# Side-chain swaps in a minibinder for a DUF567 domain protein

The target is a DUF567 domain protein from Aspergillaceae.

Target sequence: MSEPYLQPVSEPIVSSERFIATDTQVLVLKERILSLSGDNFDITLGDGMPLLKVTGALLSVPGRKKVKDMHRNLLFDIRKEHMHVHTTYVMEDPGRNKICEIRNSHKFIGSKATAIYTDRYGKQVLLVMKGNWNARAAQIVNESTEEPVARISRKRFTARHIFFGQDTYNVTVAPGVDMPMVAGLCICFDEKNND

Starting minibinder sequence: SETEGMSPENKYYYTRMNIGFNKLAAEYKQNGKEKSEPYKQLVALYKQAKKDAIAKAKQGKSIKLLVLKYVAKVQVVLDQ

In silico complex, binder last:
Amino acid sequence: MSEPYLQPVSEPIVSSERFIATDTQVLVLKERILSLSGDNFDITLGDGMPLLKVTGALLSVPGRKKVKDMHRNLLFDIRKEHMHVHTTYVMEDPGRNKICEIRNSHKFIGSKATAIYTDRYGKQVLLVMKGNWNARAAQIVNESTEEPVARISRKRFTARHIFFGQDTYNVTVAPGVDMPMVAGLCICFDEKNND
Amino acid sequence: SETEGMSPENKYYYTRMNIGFNKLAAEYKQNGKEKSEPYKQLVALYKQAKKDAIAKAKQGKSIKLLVLKYVAKVQVVLDQ
């Protein structure tokens, strides 16, 4: 099977040097992670190697999950926030600083959601979801550079899905982009676009 | 029956193996593809997987990795 490909971004989006994609990478995510209660999941690379752990808070506000590295160090959590008519999702670092906010967008035709991400240098990057997320024919684009940061695909049901019933989708990540950030964005966009 | 004497883990994996192969066979039949090369490959894989899983289970060994190996082989067929 040939691997999907994305061009390196002209402006890297960095949170940690540990997790920046140095070449095109594929992440495998489970659908509707924020709607699952109590379950722990590994987010894997396309070859099956574990990259991130997602854990739930059983007794906390619904729609809250923690994203950790494979050594259980917290990278950020994701929480649901009702500050507007539409649901807003927020990513917070271990110090409870808001590093990303995902909202509905009214600025772009065909776009249903945008994210304002703050990188490790304090730079804000506006990331726009384009295409049809529910058909898994969508991408996340850096608004200022117009470059794809990630692309969502579901080409076919995998053999694992057929044999074990796990609903997953693939996320292609461009070189120069923080992979945990992309994972967090996809978790949030998946919830907003499946509701 | 085929699962008599299997551990709960082996019963689970054996059951999932049969479910997966039967779902694939039904899909090919519904689409009129019973004479296709992928279908013939899947039938052969299923026959061998069933034989190997039963033999390993009779030895008192876990069939988990064996079943996952066959699922990977099915993936190769689906990617053709």

All structures and outcomes here are computed rather than measured, so experiments might show different effects on binding.

## Leucine 65 to isoleucine and lysine 69 to arginine

Changing leucine 65 to isoleucine and lysine 69 to arginine, both in the binder's third helix, puts the mutant far ahead of the starting design in the prediction. Neither old residue has a lasting contact with the target. Ile65 now rests against Met49 and Pro50 in a target loop, while Arg69 lies along Gly48 and Met49 and forms a salt bridge with Asp47.

Elsewhere, the binder's Lys64 pairs with target Asp42, though it also nears the like-charged Lys53. Binder Tyr70 meets target Phe163, which binder Phe21 leaves. The gain probably comes from engaging the loop, but this mutant cannot divide the credit between the swaps. Both are carried forward.

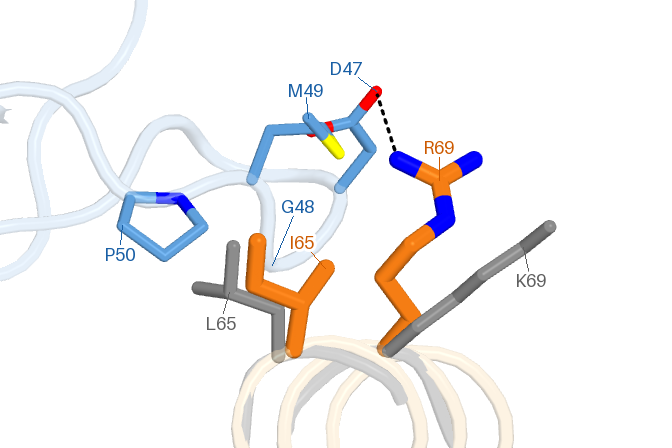
Lysine 69 to arginine and leucine 65 to isoleucine, with the old binder laid onto the new pose, showing old side chains in gray, new ones in orange and target Asp47, Gly48, Met49 and Pro50 in blue. These views use one predicted model apiece and draw its polar contacts as dashes; the description keeps to bonds found in a majority of the models.

## Leucine 24 to tyrosine

Swapping leucine 24 to tyrosine in the first helix is predicted to destabilize the complex greatly. In the best design so far, Leu24 packs against Ile162 and Phe163, hydrophobic residues on a target helix. Tyrosine brings a larger ring and a polar hydroxyl, but the model cannot place this mutant with confidence, so the cause of the loss is unclear. Leu24 stays.

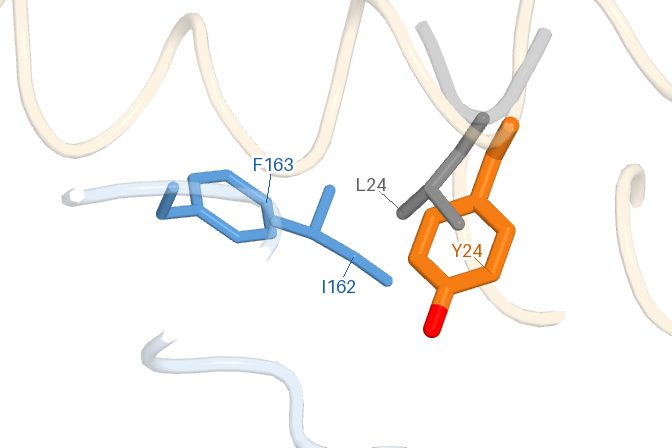
Leucine 24 to tyrosine, laid onto the earlier design's pose beside target Ile162 and Phe163.

## Glutamine 75 to tyrosine

With glutamine 75 changed to tyrosine, the binder is much less likely to bind, by the model. From the third helix, Gln75 touches target Lys155, Thr158 and Ala159 and hydrogen bonds to the backbone of Phe157 and Ala159. A glutamine amide can both donate and accept hydrogen bonds at the end of a flexible arm, a geometry that a rigid phenol probably cannot copy. The mutant has no reliable pose and is dropped.

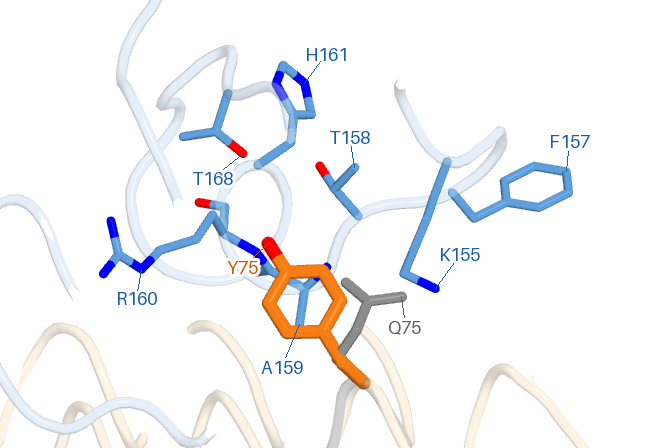
Glutamine 75 to tyrosine, laid onto the earlier design's pose near target Lys155, Phe157, Thr158 and Ala159.

## Isoleucine 65 to leucine and arginine 69 to glutamate

The pairing of isoleucine 65 to leucine with arginine 69 to glutamate is computed to be highly unfavorable. Neither new residue holds on to the target loop from Asp47 to Pro50. Farther along the helix, binder Gln75 loses its hydrogen bond to target Phe157, and binder Asp79 loses its packing and salt bridge with target Lys155. Glutamate might be repelled by Asp47, although either swap could contribute. Ile65 and Arg69 remain.

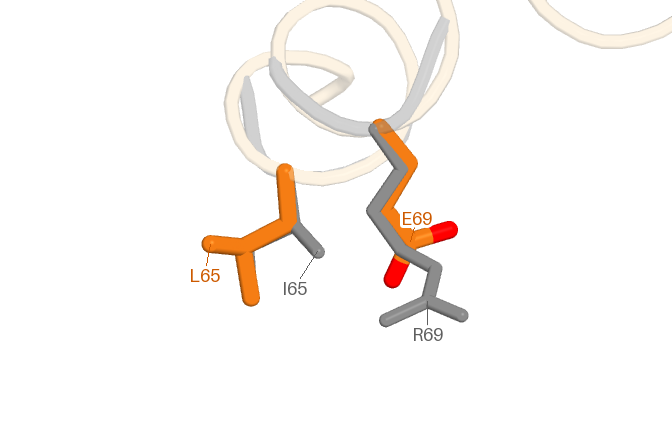
Arginine 69 to glutamate and isoleucine 65 to leucine, with the old binder laid onto the new pose and no target residue close enough to draw.

## Tyrosine 70 to arginine

Changing tyrosine 70 to arginine in the third helix is predicted to be helpful. Tyr70 leans on target Phe163, whereas Arg70 makes no persistent contact across the interface. With the tyrosine gone, the binder's Phe21 returns to Phe163. The two binder rings may compete for this spot, with phenylalanine the better partner. This mutant becomes the best design so far.

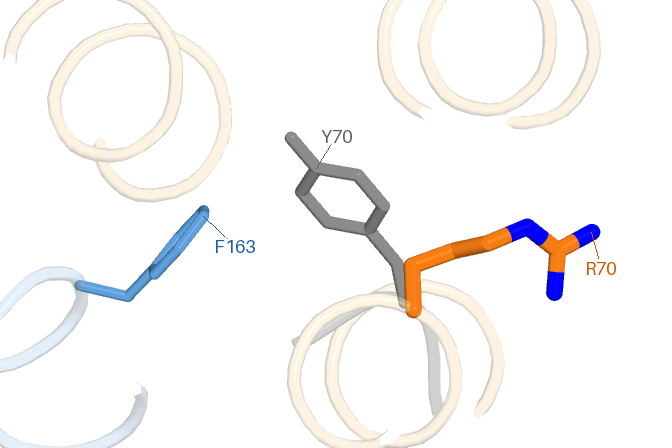
Tyrosine 70 to arginine, shown with target Phe163.

## Lysine 64 to glutamate

The charge reversal of lysine 64 to glutamate comes out far behind in the prediction. This third-helix position faces opposite charges on the target's strands. Lys64 forms a salt bridge with Asp42 while sitting close to Lys53, and Glu64 does the reverse, pairing with Lys53 while sitting close to Asp42. The exchange looks even on paper, so the result suggests that Asp42 is the more important neighbor. Lys64 is kept.

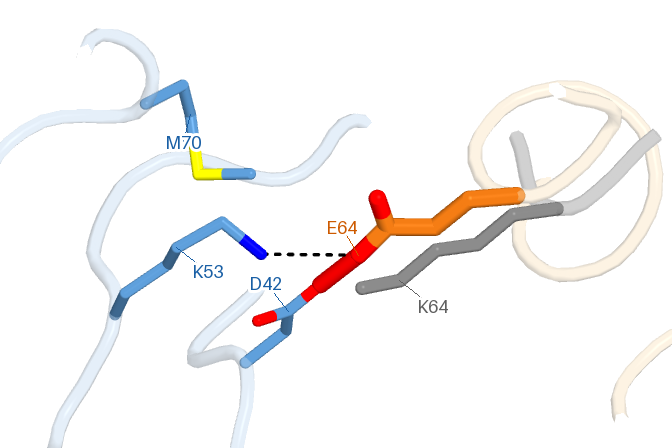
Lysine 64 to glutamate, shown with target Asp42, Lys53 and Met70.

## Leucine 24 to tyrosine and lysine 56 to leucine

Combining leucine 24 to tyrosine with lysine 56 to leucine is predicted to be very harmful. Leu24 packs on target Ile162 and Phe163, while Lys56, in the second helix, has no regular partner on the target. The mutant yields no dependable pose, so the effect of trading that charge for a hydrophobic group cannot be separated from the effect of the tyrosine. Neither swap is retained.

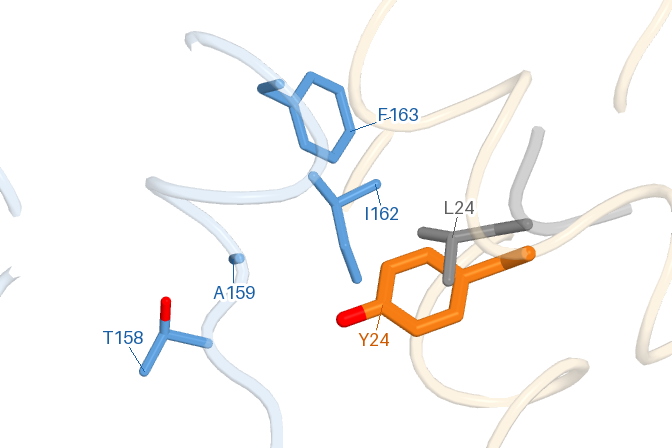
Leucine 24 to tyrosine, laid onto the earlier design's pose near target Thr158, Ala159, Ile162 and Phe163.

## Methionine 17 to serine and leucine 24 to tyrosine

A mutant carrying methionine 17 to serine and leucine 24 to tyrosine falls well behind the best design so far in the prediction. Met17, in the first helix, only grazes target Phe163, the ring that Leu24 also contacts. Serine is small, polar and less inclined to form a helix, so it may weaken the support around that ring. The placement is too uncertain to check this, and both swaps are discarded.

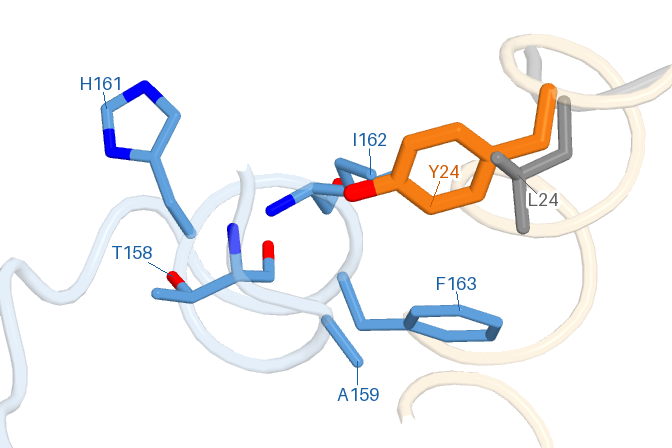
Leucine 24 to tyrosine, laid onto the earlier design's pose with target Thr158, Ala159, His161, Ile162 and Phe163.

## Tyrosine 14 to phenylalanine and leucine 24 to tyrosine

Together, tyrosine 14 to phenylalanine and leucine 24 to tyrosine make the binder far less likely to bind, by the model. Tyr14 sits in the first helix without a consistent target contact, and its swap removes only a hydroxyl. As with Tyr24 alone, no trustworthy pose emerges, so the result says little about position 14 itself. The best design so far is unchanged.

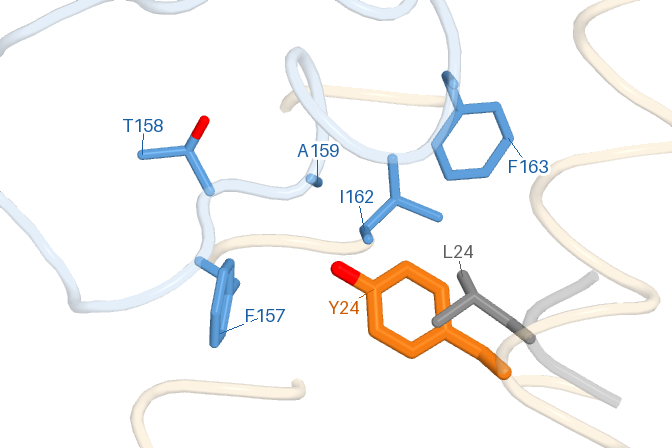
Leucine 24 to tyrosine, shown with target Phe157, Thr158, Ala159, Ile162 and Phe163.

## Tyrosine 13 to isoleucine and phenylalanine 21 to valine

Swapping tyrosine 13 to isoleucine and phenylalanine 21 to valine is predicted to destabilize the complex severely. These first-helix rings meet neighboring target rings, Tyr13 against Phe164 and Phe21 against Phe163. The replacements are hydrophobic, but they are shorter and branch near the backbone, so they probably cover the phenylalanines poorly. The model finds no convincing pose, and the loss cannot be assigned to either swap alone. Both aromatic residues stay.

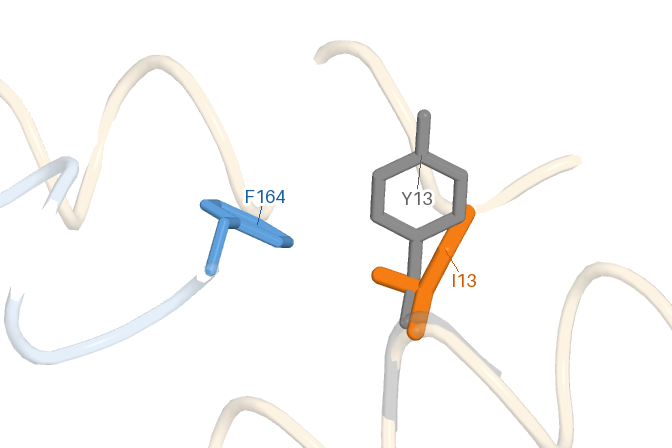
Tyrosine 13 to isoleucine, laid onto the earlier design's pose beside target Phe164.

## Leucine 24 to tyrosine with Arg70 present

Made alone in the design that now carries Arg70, leucine 24 to tyrosine is again computed to be strongly unfavorable. Leucine's packing on target Ile162 and Phe163 gives way to an uncertain placement of the binder. The change at position 70 is therefore not enough to alter the outcome, and Leu24 is retained.

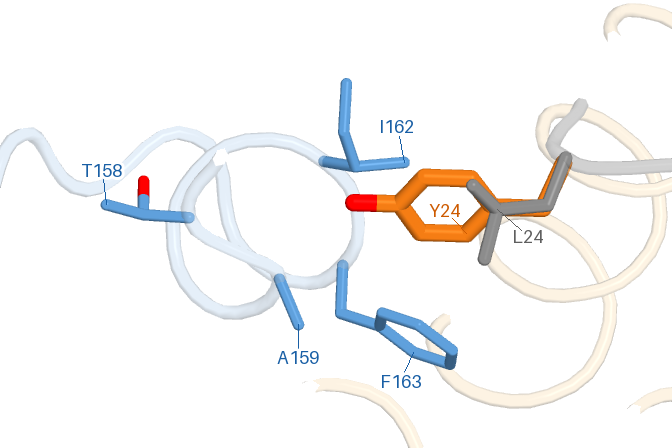
Leucine 24 to tyrosine, laid onto the earlier design's pose alongside target Thr158, Ala159, Ile162 and Phe163.

## Tyrosine 28 to phenylalanine

The swap of tyrosine 28 to phenylalanine comes out behind in the prediction. Neither ring at this first-helix position touches the target steadily, though the binder's Val71 loses contact with target Arg160. The hydroxyl may help position the binder's own helices, but the contacts give no clear explanation. Tyr28 stays.

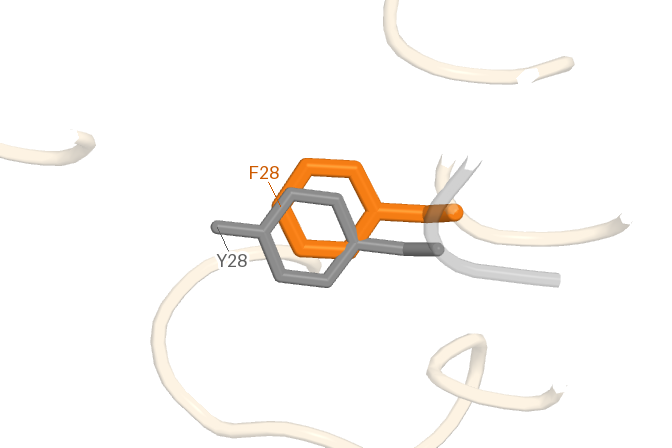
Tyrosine 28 to phenylalanine, with no target residue close enough to draw.

## Arginine 69 to lysine

Returning arginine 69 to lysine is predicted to be very harmful, even though the charge is preserved. Arg69 bridges to target Asp47 and packs along Gly48 and Met49, and Lys69 sustains none of this. The binder shifts, pulling its Lys64 away from target Asp42 and Lys53 and its Ile65 away from Met49.

This single swap shows that Ile65 cannot maintain the earlier gain without the arginine. Arginine's longer reach and flat guanidinium group probably let it lie against the loop in a way lysine cannot. Arg69 is kept.

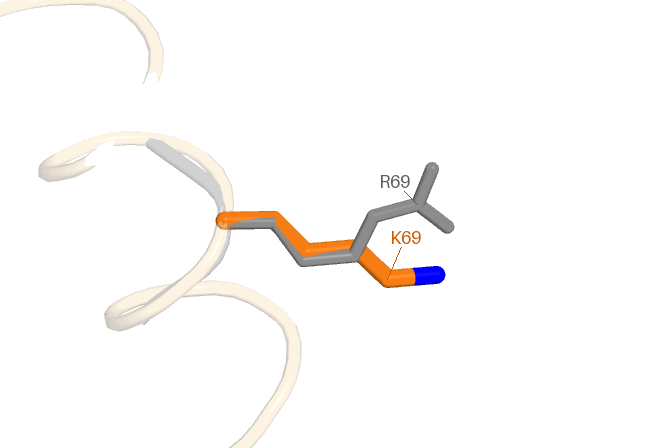
Arginine 69 to lysine, with the old binder laid onto the new pose and no target residue near enough to draw.

## Methionine 17 to serine and tyrosine 28 to phenylalanine

When methionine 17 to serine joins tyrosine 28 to phenylalanine, the computed effect is highly unfavorable. Met17 merely brushes target Phe163 and Tyr28 has no stable target contact, yet the mutant cannot be placed reliably. The loss is larger than with Phe28 alone, suggesting that methionine matters here, perhaps by supporting the binder's fold. Neither swap is adopted.

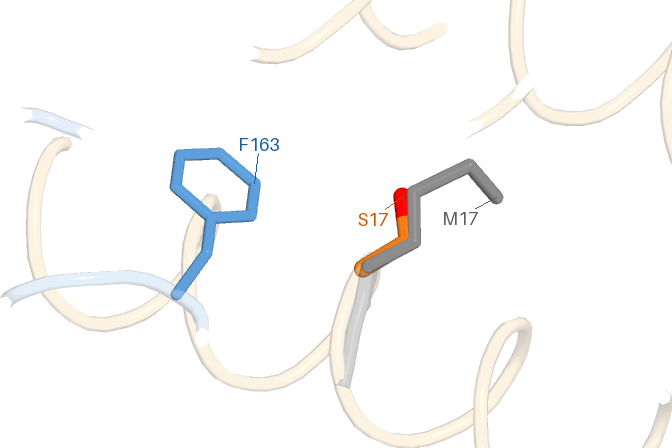
Methionine 17 to serine, laid onto the earlier design's pose beside target Phe163.

## Leucine 68 to glutamine and aspartate 79 to threonine

Changing leucine 68 to glutamine and aspartate 79 to threonine leaves the binder much less likely to bind, by the model. In the third helix, Leu68 packs against target Phe164, and Asp79 touches target Lys155 and forms a salt bridge with it. Glutamine makes a hydrophobic contact site polar, while threonine removes the charge needed for the bridge. Either could account for the loss, and the mutant has no credible pose to distinguish them. Both are rejected.

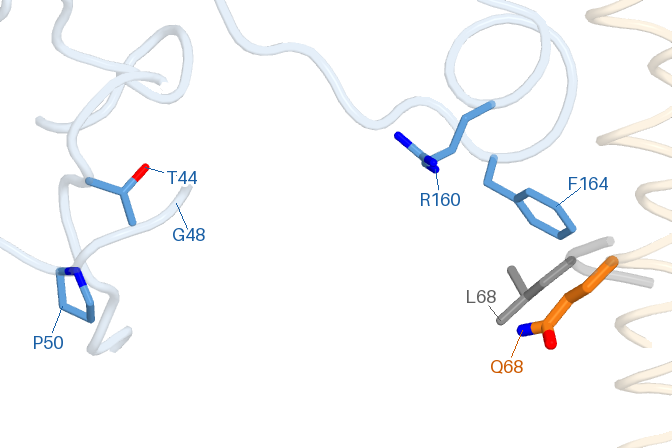
Leucine 68 to glutamine, shown with target Thr44, Gly48, Pro50, Arg160 and Phe164.

## Isoleucine 19 to glutamate and leucine 24 to tyrosine

Isoleucine 19 to glutamate together with leucine 24 to tyrosine is predicted to stabilize the complex relative to the best design so far. Tyr24 packs on target Ile162 and Phe163, as leucine does, while neither residue at position 19 has a lasting target contact. The gain comes even though binder Arg16 loses its hydrogen bond to the backbone of target Phe163 and binder Val71 leaves target Arg160.

Tyr24 alone fares badly in the same background, so Glu19 makes the difference, though the contacts do not show how. A charged side chain may suit this part of the first helix better than isoleucine. Glu19 is not tested alone, which leaves open whether the tyrosine adds anything. Both swaps are carried forward.

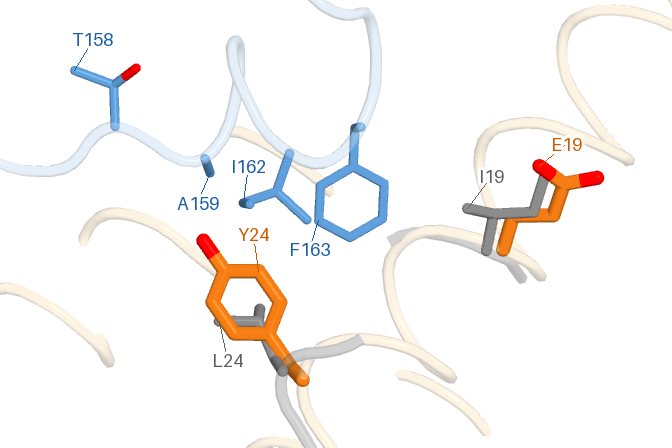
Leucine 24 to tyrosine and isoleucine 19 to glutamate, shown with target Thr158, Ala159, Ile162 and Phe163.

## The resulting design

The best design overall carries Glu19, Tyr24, Ile65, Arg69 and Arg70. It comes out far ahead of the start in the prediction, with a confidently modelled interface.

Final sequence: SETEGMSPENKYYYTRMNEGFNKYAAEYKQNGKEKSEPYKQLVALYKQAKKDAIAKAKQGKSIKILVLRRVAKVQVVLDQ

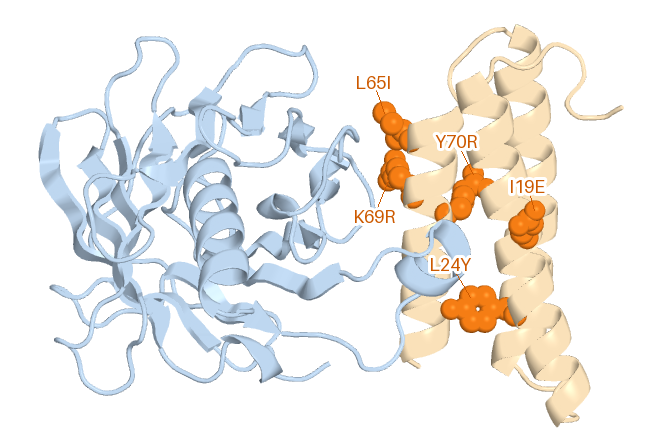
The whole final complex, with the target in pale blue, the binder in pale orange and the side chains that differ from the start as orange spheres.

## What this target wants from a binder

The predictions favor broad nonpolar cover for the target helix bearing Ala159, Ile162, Phe163 and Phe164. The binder supplies it with rings at positions 12, 13 and 21, aliphatic side chains at 68, 71 and 74, and packing from Arg16 and Lys23. Position 24 takes leucine, or tyrosine when Glu19 is present. At position 70, arginine is preferred to a tyrosine that may compete for Phe163.

Along the target loop from Asp47 to Pro50, the model favors arginine at binder position 69, accompanied by Ile65. In the final design Arg69 still packs on Gly48 and Met49 but no longer shows the Asp47 salt bridge, so its shape may matter as much as its charge. The favored polar contacts are binder Lys64 with target Asp42, binder Gln75 with the backbone of target Phe157 and Ala159, and binder Asp79 with target Lys155.

The predictions argue against glutamate at binder position 64, lysine at 69 and tyrosine at 75. They also disfavor shrinking the rings at 13 and 21 together, or losing Leu68 and Asp79 together. Positions 17, 19 and 28 affect the computed outcome with little or no target contact, so even swaps away from the interface call for care.